# Mutating a minibinder against a Rhodobacterales DUF3291 protein

The target was a DUF3291 domain-containing protein from Rhodobacterales.

Target sequence: MTIAKPQRRHIAHFNWATLVGDLGSPEVAGFETAVPRVNALAERSPGFVWRDGNERENALAIGWPRFTEDPRCIASFSVWESPEDAARYIYKTVHGAFLRQRTRWFAEGRGGQVLWWVPAGHIPDAAEARAKVDQLAAEGPGEAVFTFAALGYGPAR

Starting binder: MSEEFIKEIKEDIEDFMEELPKSYKKILKRTGDEKKALQKSLENMEDFSELMLDLIEEEEKKEQ

Structure prediction before any mutation:
């Protein structure tokens, strides 16, 4: 009798940041202009599976009071075929240019991220993301929830 | 524009140009569709170029 092959897994990524000003204000207009292009580039990147649409709505949807009560809090929510694919997009290529602008648009020390494995074909919802955010906050990085730093990825510069 | 900003844009362009053919090959391998791989690569070049030009424009406004 053959043991069933392991289910192929994808990686979910939820990350958040706090803008230096409200959406619609001059302080963050450059961010708002860049976001549709950055998201389109993600969608065409190798290993891309799925992203949720609106950065403010992503933050609202998980129901965390910190996100709900501060309109400057935004989040990105995506699924990739592998951590290598996600890290390459986020740190090395197009998103890297976007990351270098973050001190211009984002408050320092007010962001974070969480990663977790999902079965291939599974698209997590906001409740799943909230559970992972809560688990990371309570326990720190581990086997069930983690960060790119825990996997050895990060900005090249 | 500062020398540091120019250097950062140049590095971003170099990184993009290094990754573009790798991404093309991966898309082609996954889809078997040369037309789709070319189209996605050209669309990526267009969006990357516009992103870089927007960043340069924003930096120039800060000097005015």
């Amino acid at each position: 009798m053959t043991i069933a092959k392991p289910q192929r897994r994808h990686i979910a990524h939820f990350n958040w940041a706090t803008l230096v000003g409200d959406l619609g204000s001059p302080e963050v207009a450059g961010f708002e202009t860049a976001v549709p292009r950055v998201n389109a580039l993600a969608e065409r990147s190798p290993g891309f599976v799925w992203r949720d649409g609106n950065e403010r709505e992503n933050a609202l949807a998980i129901g965390w009071p910190r996100f709900t009560e501060d309109p400057r809090c935004i989040a990105s929510f995506s699924v990739w075929e592998s951590p290598e694919d996600a890290a390459r997009y986020i740190y090395k290529t197009v998103h890297g240019a976007f990351l270098r602008q973050r001190t211009r648009w984002f408050a320092e020390g007010r962001g974070g991220q969480v990663l977790w494995w999902v079965p291939a074909g599974h698209i997590p919802d906001a409740a799943e993301a909230r559970a992972k955010v809560d688990q990371l906050a309570a326990e720190g990085p581990g086997e069930a929830v983690f960060t790119f730093a825990a996997l050895g990825y990060g900005p090249a510069r | 524009m500062s020398e540091e900003f120019i250097k950062e844009i140049k590095e971003d362009i170099e990184d993009f140009m290094e990754e573009l053919p790798k991404s093309y090959k991966k898309i082609l391998k996954r889809t078997g569709d040369e037309k789709k791989a070319l189209q996605k690569s050209l669309e990526n070049m267009e969006d990357f170029s516009e992103l870089m030009l927007d960043l340069i424009e924003e930096e120039e406004k800060k000097e005015q």

All structures and binding effects here were computed from modelled complexes, and none was measured.

## Helix 1 near the target's R157 and R100

The first candidate was E11->D, where the binder's glutamate formed a salt bridge with the target's R157. The prediction was no change from the parent sequence, so E11 stayed. Aspartate kept the bridge and lay against R157, suggesting that either acid could reach it.

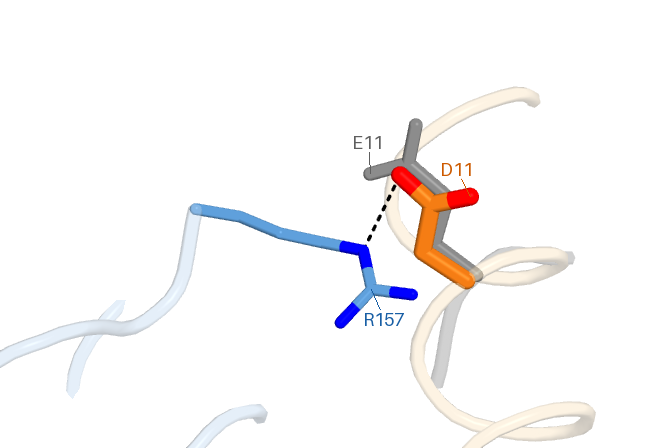
E11->D beside the target's R157, with the old side chain gray, the new one orange and target residues blue. Each close-up shows one of several predicted models, with close polar atoms joined by dashes; the text follows the consensus of the predictions, so the two can differ.

Next came D12->N with E43->A. D12 had paired with the target's R100, while E43, on helix 2, touched the target's R44 and shared a backbone hydrogen bond with it. This variant gained predicted affinity and became the parent sequence. N12 rested on the target's A97 and hydrogen-bonded to its backbone, and A43 still touched R44. An amide can donate a hydrogen bond where a carboxylate cannot, which may have helped, though neither mutation was tested alone.

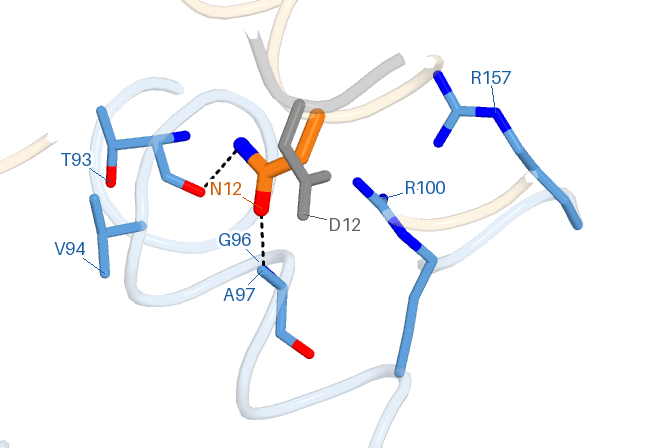
D12->N near the target's G96, A97 and R100.

## Helix 2 and the target's R37 and R44

D47->S was paired with M52->F. D47 had bridged the target's R37 and R44 and contacted L41, and M52 sat against the target's A97. Bearing these substitutions, the binder was predicted to bind less strongly, and both were dropped. S47 kept L41 and hydrogen-bonded to R44, while F52 still met A97. Losing the charge between the arginines was the likely cost, even though the binder's E50 and D54 picked up bridges to R37.

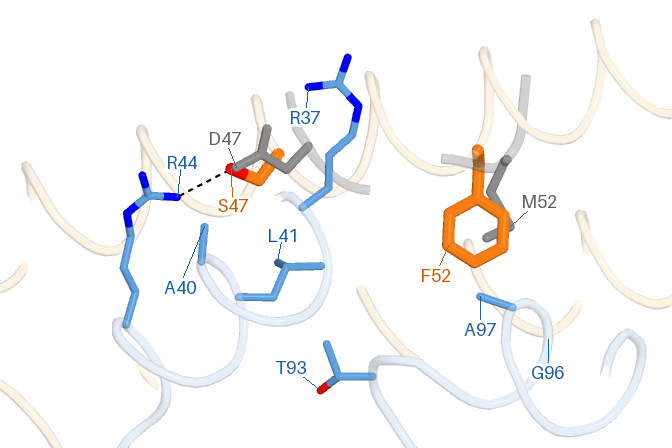
D47->S and M52->F with the target's R37, L41, R44 and A97.

The next candidate combined K36->L, E50->K and L55->F. K36 had no lasting target contact, E50 leaned on the target's R37, and L55 only grazed the target's A97 and F98. Together, the mutations boosted predicted binding and entered the parent sequence. F55 settled against A97, F98 and Q101, plausibly filling space that leucine could not. L36 made no steady contact either. K50 put a positive charge beside R37, normally a liability, but the binder's D54 formed a bridge to that arginine and may have compensated.

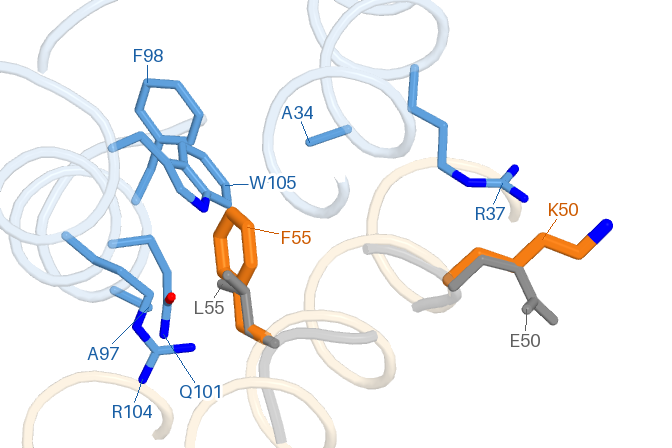
L55->F and E50->K among the target's R37, A97, F98 and Q101.

E4->D, E8->Q and D47->H were then tried together. E4 had brushed the target's R100, E8 had a salt bridge to it, and D47 bridged the target's R37 and R44. The prediction was a large regression, and the parent sequence stood. No reliable binding pose emerged, so there were no new contacts to read. Removing acids from both arginine sites at once was a plausible cause.

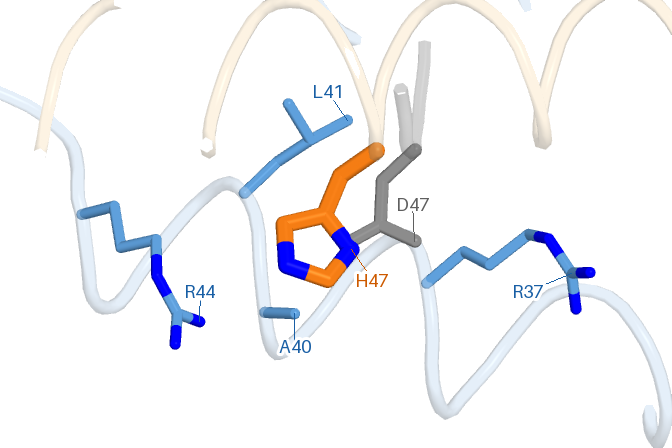
D47->H at the site of the target's R37, L41 and R44.

## Around the target's P46 and along helix 1

K26->E changed a lysine that lay on the target's P46, close to the positive charge of the target's R88. The variant gained predicted affinity and became the parent sequence. E26 kept the P46 contact without the like-charge pairing, so relief of repulsion was the simplest explanation. The gain came even though the binder's E19 lost its bridge to R88.

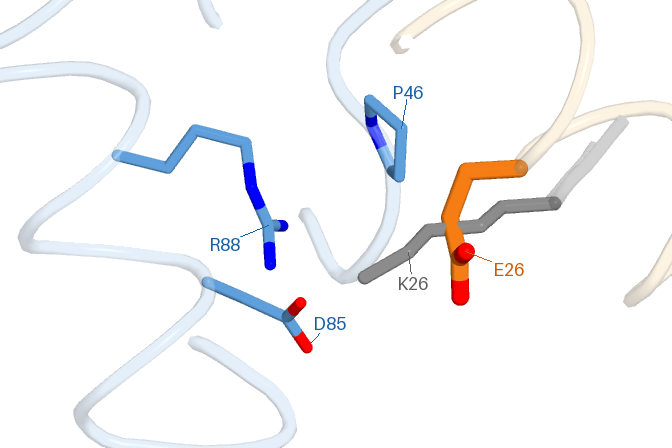
K26->E near the target's P46, D85 and R88.

The following candidate carried E11->Y, I27->M and K40->Y, whose old side chains touched the target's R157, P46 and R44, respectively. With these substitutions, the binder was expected to bind far less strongly, and none was kept. Y11 added contact with the target's R100, M27 stayed on P46, and Y40 spread across R44, S45 and P46. However, the binder's D15 lost its bridge to R157, and its N44 stopped packing against the target's L41 and R44. The bulkier residues may have disturbed their neighbours' fit.

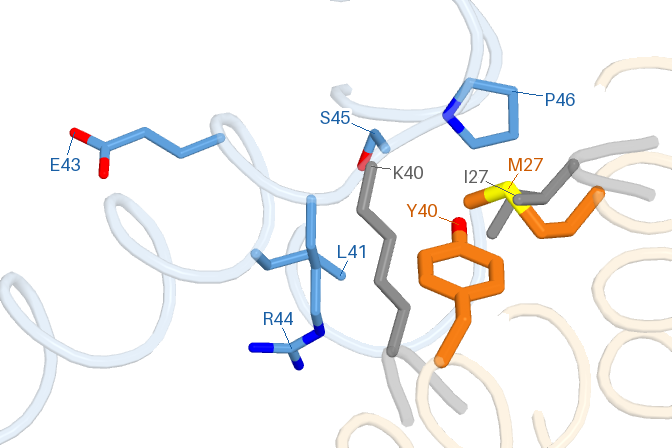
K40->Y and I27->M beside the target's R44, S45 and P46.

E8->N replaced a glutamate that, in this parent sequence, only skimmed the target's Q101. It did not appreciably alter predicted binding and was left out. N8 rested on the target's R100, while the binder's E11 formed a salt bridge to that arginine. A neighbouring acid could apparently cover for the lost charge.

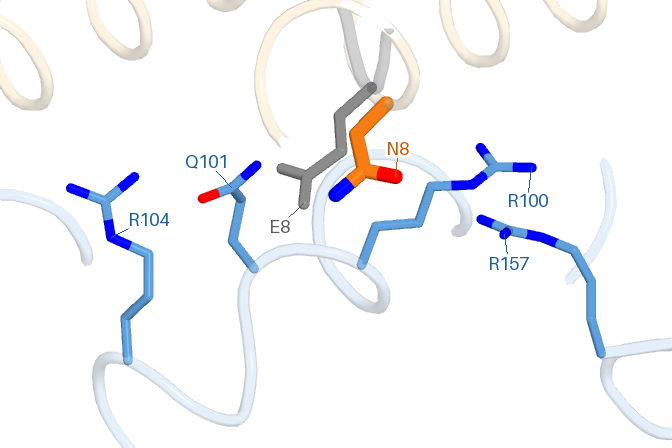
E8->N near the target's R100, Q101 and R157.

## Contacts with the target's K92 and R44

D15->Q came with D47->E. D15 had bridged to the target's R157, and D47 contacted the target's L41 while bridging R37 and R44. The pair was a predicted improvement and was carried into the parent sequence. E47 kept both bridges and also reached the target's A40. Q15 lay against the target's K92, and the binder's N12 hydrogen-bonded to the target backbone at G96 and A97. Glutamate's extra length may have let both helices sit better, but the credit could not be divided between the mutations.

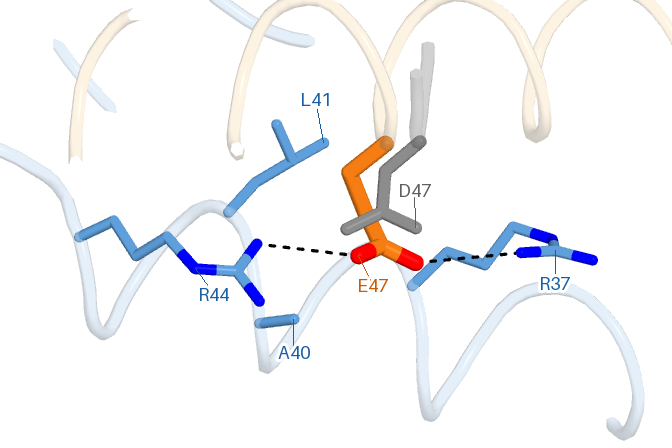
D47->E among the target's R37, A40, L41 and R44.

Next were E8->Q, Q15->I and A43->E, at positions touching the target's R100, K92 and R44, respectively. This variant lost predicted affinity and was discarded. Each new residue kept its partner, and E43 even added a salt bridge to R44. Meanwhile, the binder's N12 lost its hydrogen bond to the target's A97, and F16 left the target's T93. The new bridge apparently did not make up for a looser helix 1.

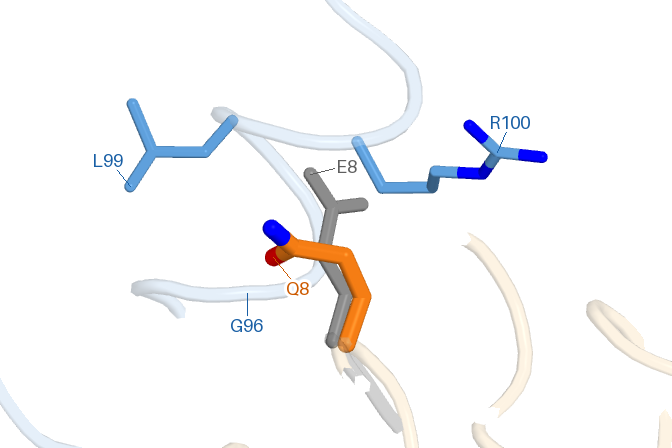
E8->Q near the target's G96, L99 and R100.

## The target's E81 and D85, and the middle of the interface

R30->K was combined with L51->F. R30 had bridged the target's E81 and D85, despite the nearby R88, and L51 nestled against the target's A34, R37 and V38. Bearing both, the binder was predicted to bind much more weakly, so the parent sequence stayed. K30 kept the bridges and touched the target's P46 and G47, while F51 kept leucine's contacts and added A97. The binder's E26 ended up near the target's D85, and E4 lost its bridge to R100, but the contacts did not explain so large a drop.

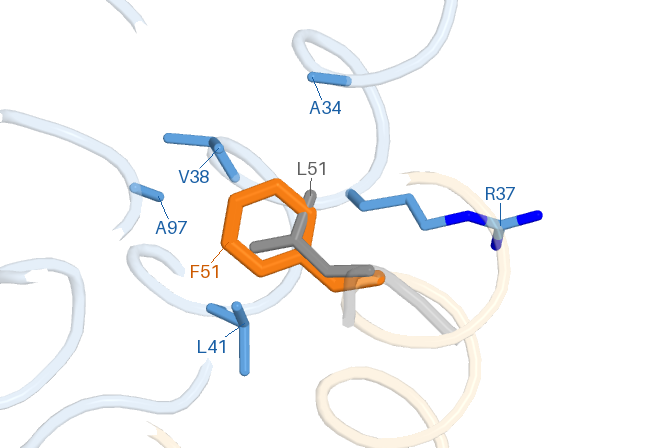
L51->F against the target's A34, R37, V38 and A97.

Another candidate joined N12->L, L28->V and N44->L. N12 had hydrogen-bonded to the target backbone at G96 and A97, and the binder's N44 to the target's L41 backbone and R44. L28 had no stable target contact. These mutations sharply reduced predicted binding and were rejected. L12 touched the target's A97 and R100, L44 stayed against L41 and R44, and V28 remained out of contact. Leucine's side chain cannot hydrogen-bond, so the loss of those polar anchors probably drove the result.

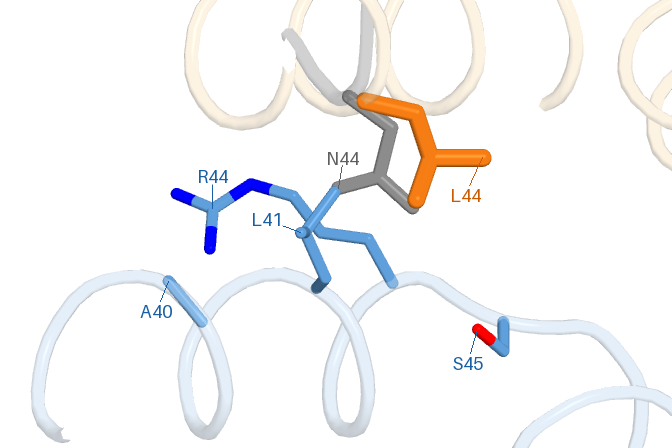
N44->L beside the target's L41, R44 and S45.

R30->F, on its own, replaced the arginine bridging the target's E81 and D85. The prediction was a large regression, and R30 was retained. Phenylalanine made only glancing contact with E81, and the binder's K40 and N44 also lost interactions with the target's R44. This acidic patch seemed to need a positive partner, which a neutral ring could not supply.

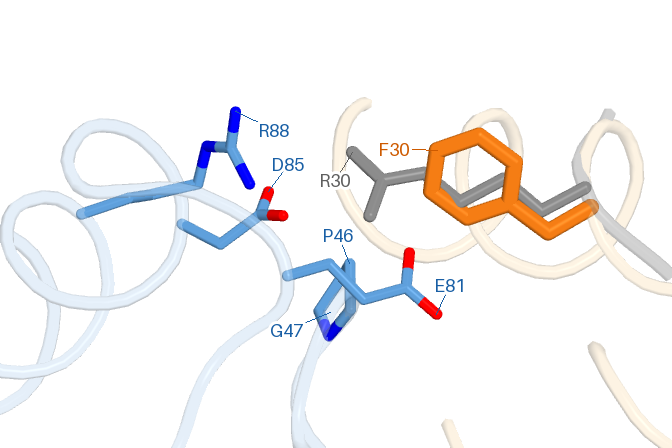
R30->F near the target's E81, D85 and R88.

## The length of helix 2 and neighbouring helix 1

K40->Y was tried again, now with A43->Y, and both old residues had rested on the target's R44. The variant lost predicted affinity and was not adopted. Y43 stayed on R44, while Y40 contacted the target's L41, R44, S45, P46 and T93 and hydrogen-bonded to S45. The binder shifted, and its N12 lost the hydrogen bond to the target's G96. The rings may have won local contact by pushing the rest out of position.

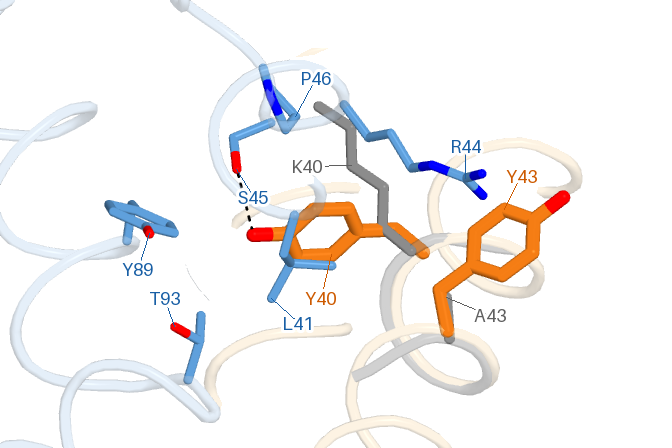
K40->Y and A43->Y near the target's R44, S45, P46 and T93, with the old binder laid onto the new pose.

E47->V was paired with F55->L. E47 had bridged the target's R37 and R44, and F55 lay against the target's A97, F98, Q101 and W105. With both substitutions, the binder was expected to bind far less strongly, and the parent sequence was kept. The pose moved, leaving V47 on the target's R37, L41 and V94 without salt bridges. L55 touched Q101, R104 and W105 but missed A97 and F98. Either the lost charge or the lost ring could have been responsible.

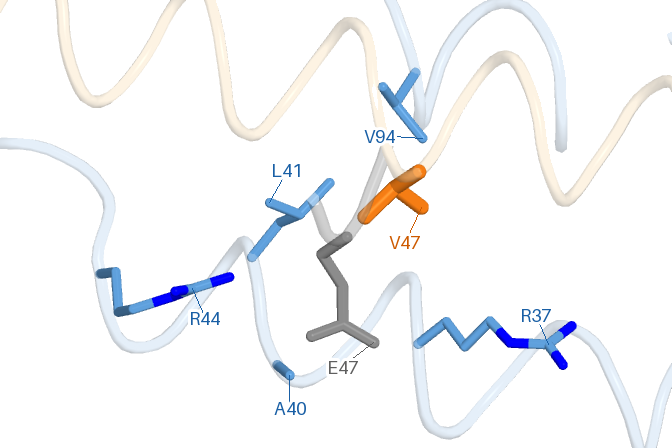
E47->V among the target's R37, L41, R44 and V94.

Q15->N came with K35->E. Q15 had leaned on the target's K92, and K35 had no consistent target contact. The pair left predicted binding about the same and was not carried forward. N15 only brushed the target's K92 and H95, and E35 also lacked a steady contact. Close packing at position 15 therefore seemed to matter little.

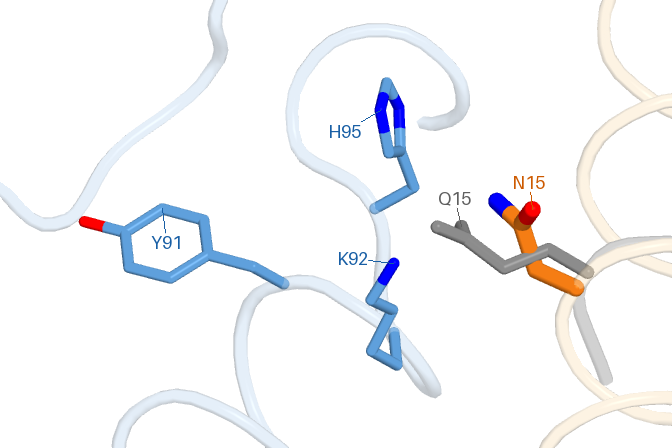
Q15->N near the target's K92 and H95.

## What this target wants from a binder

The best design was the parent sequence established by D15->Q and D47->E, which also carried D12->N, K26->E, K36->L, E43->A, E50->K and L55->F. It had a confidently modelled interface and was predicted to bind far better than the starting binder.

Final binder: MSEEFIKEIKENIEQFMEELPKSYKEILKRTGDEKLALQKSLANMEEFSKLMLDFIEEEEKKEQ

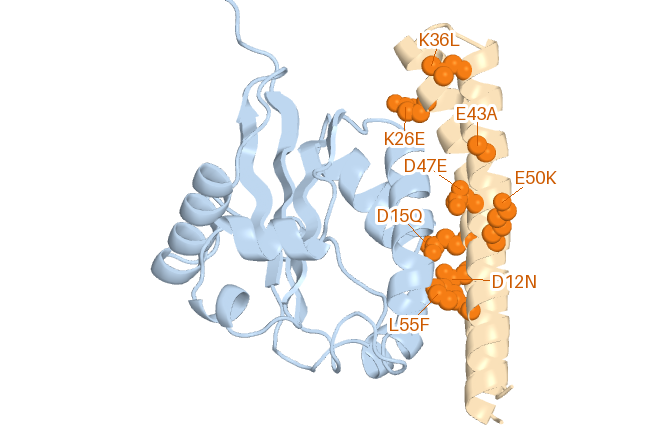
The final complex, with the target pale blue, the binder pale orange and side chains that differ from the start as orange spheres.

The predictions favored matching the target's charges: an acid at binder position 47 between the target's R37 and R44, arginine at 30 facing E81 and D85, and glutamate over lysine at 26 near R88. The evidence was cleanest at 26 and 30, where mutations were tested alone.

Combined mutations pointed to asparagine at binder positions 12 and 44 for hydrogen bonds to the target backbone, leucine at 51 against the target's A34 and V38, and phenylalanine at 55 against its A97, F98 and W105. Positions 8, 11 and 15 tolerated conservative polar swaps.

The predictions went against candidates that neutralized positions 30 or 47, replaced both asparagines with leucine, or placed aromatic rings at 40, 43 or 51. Extra contacts at one site tended not to pay when the binder lost its hold elsewhere.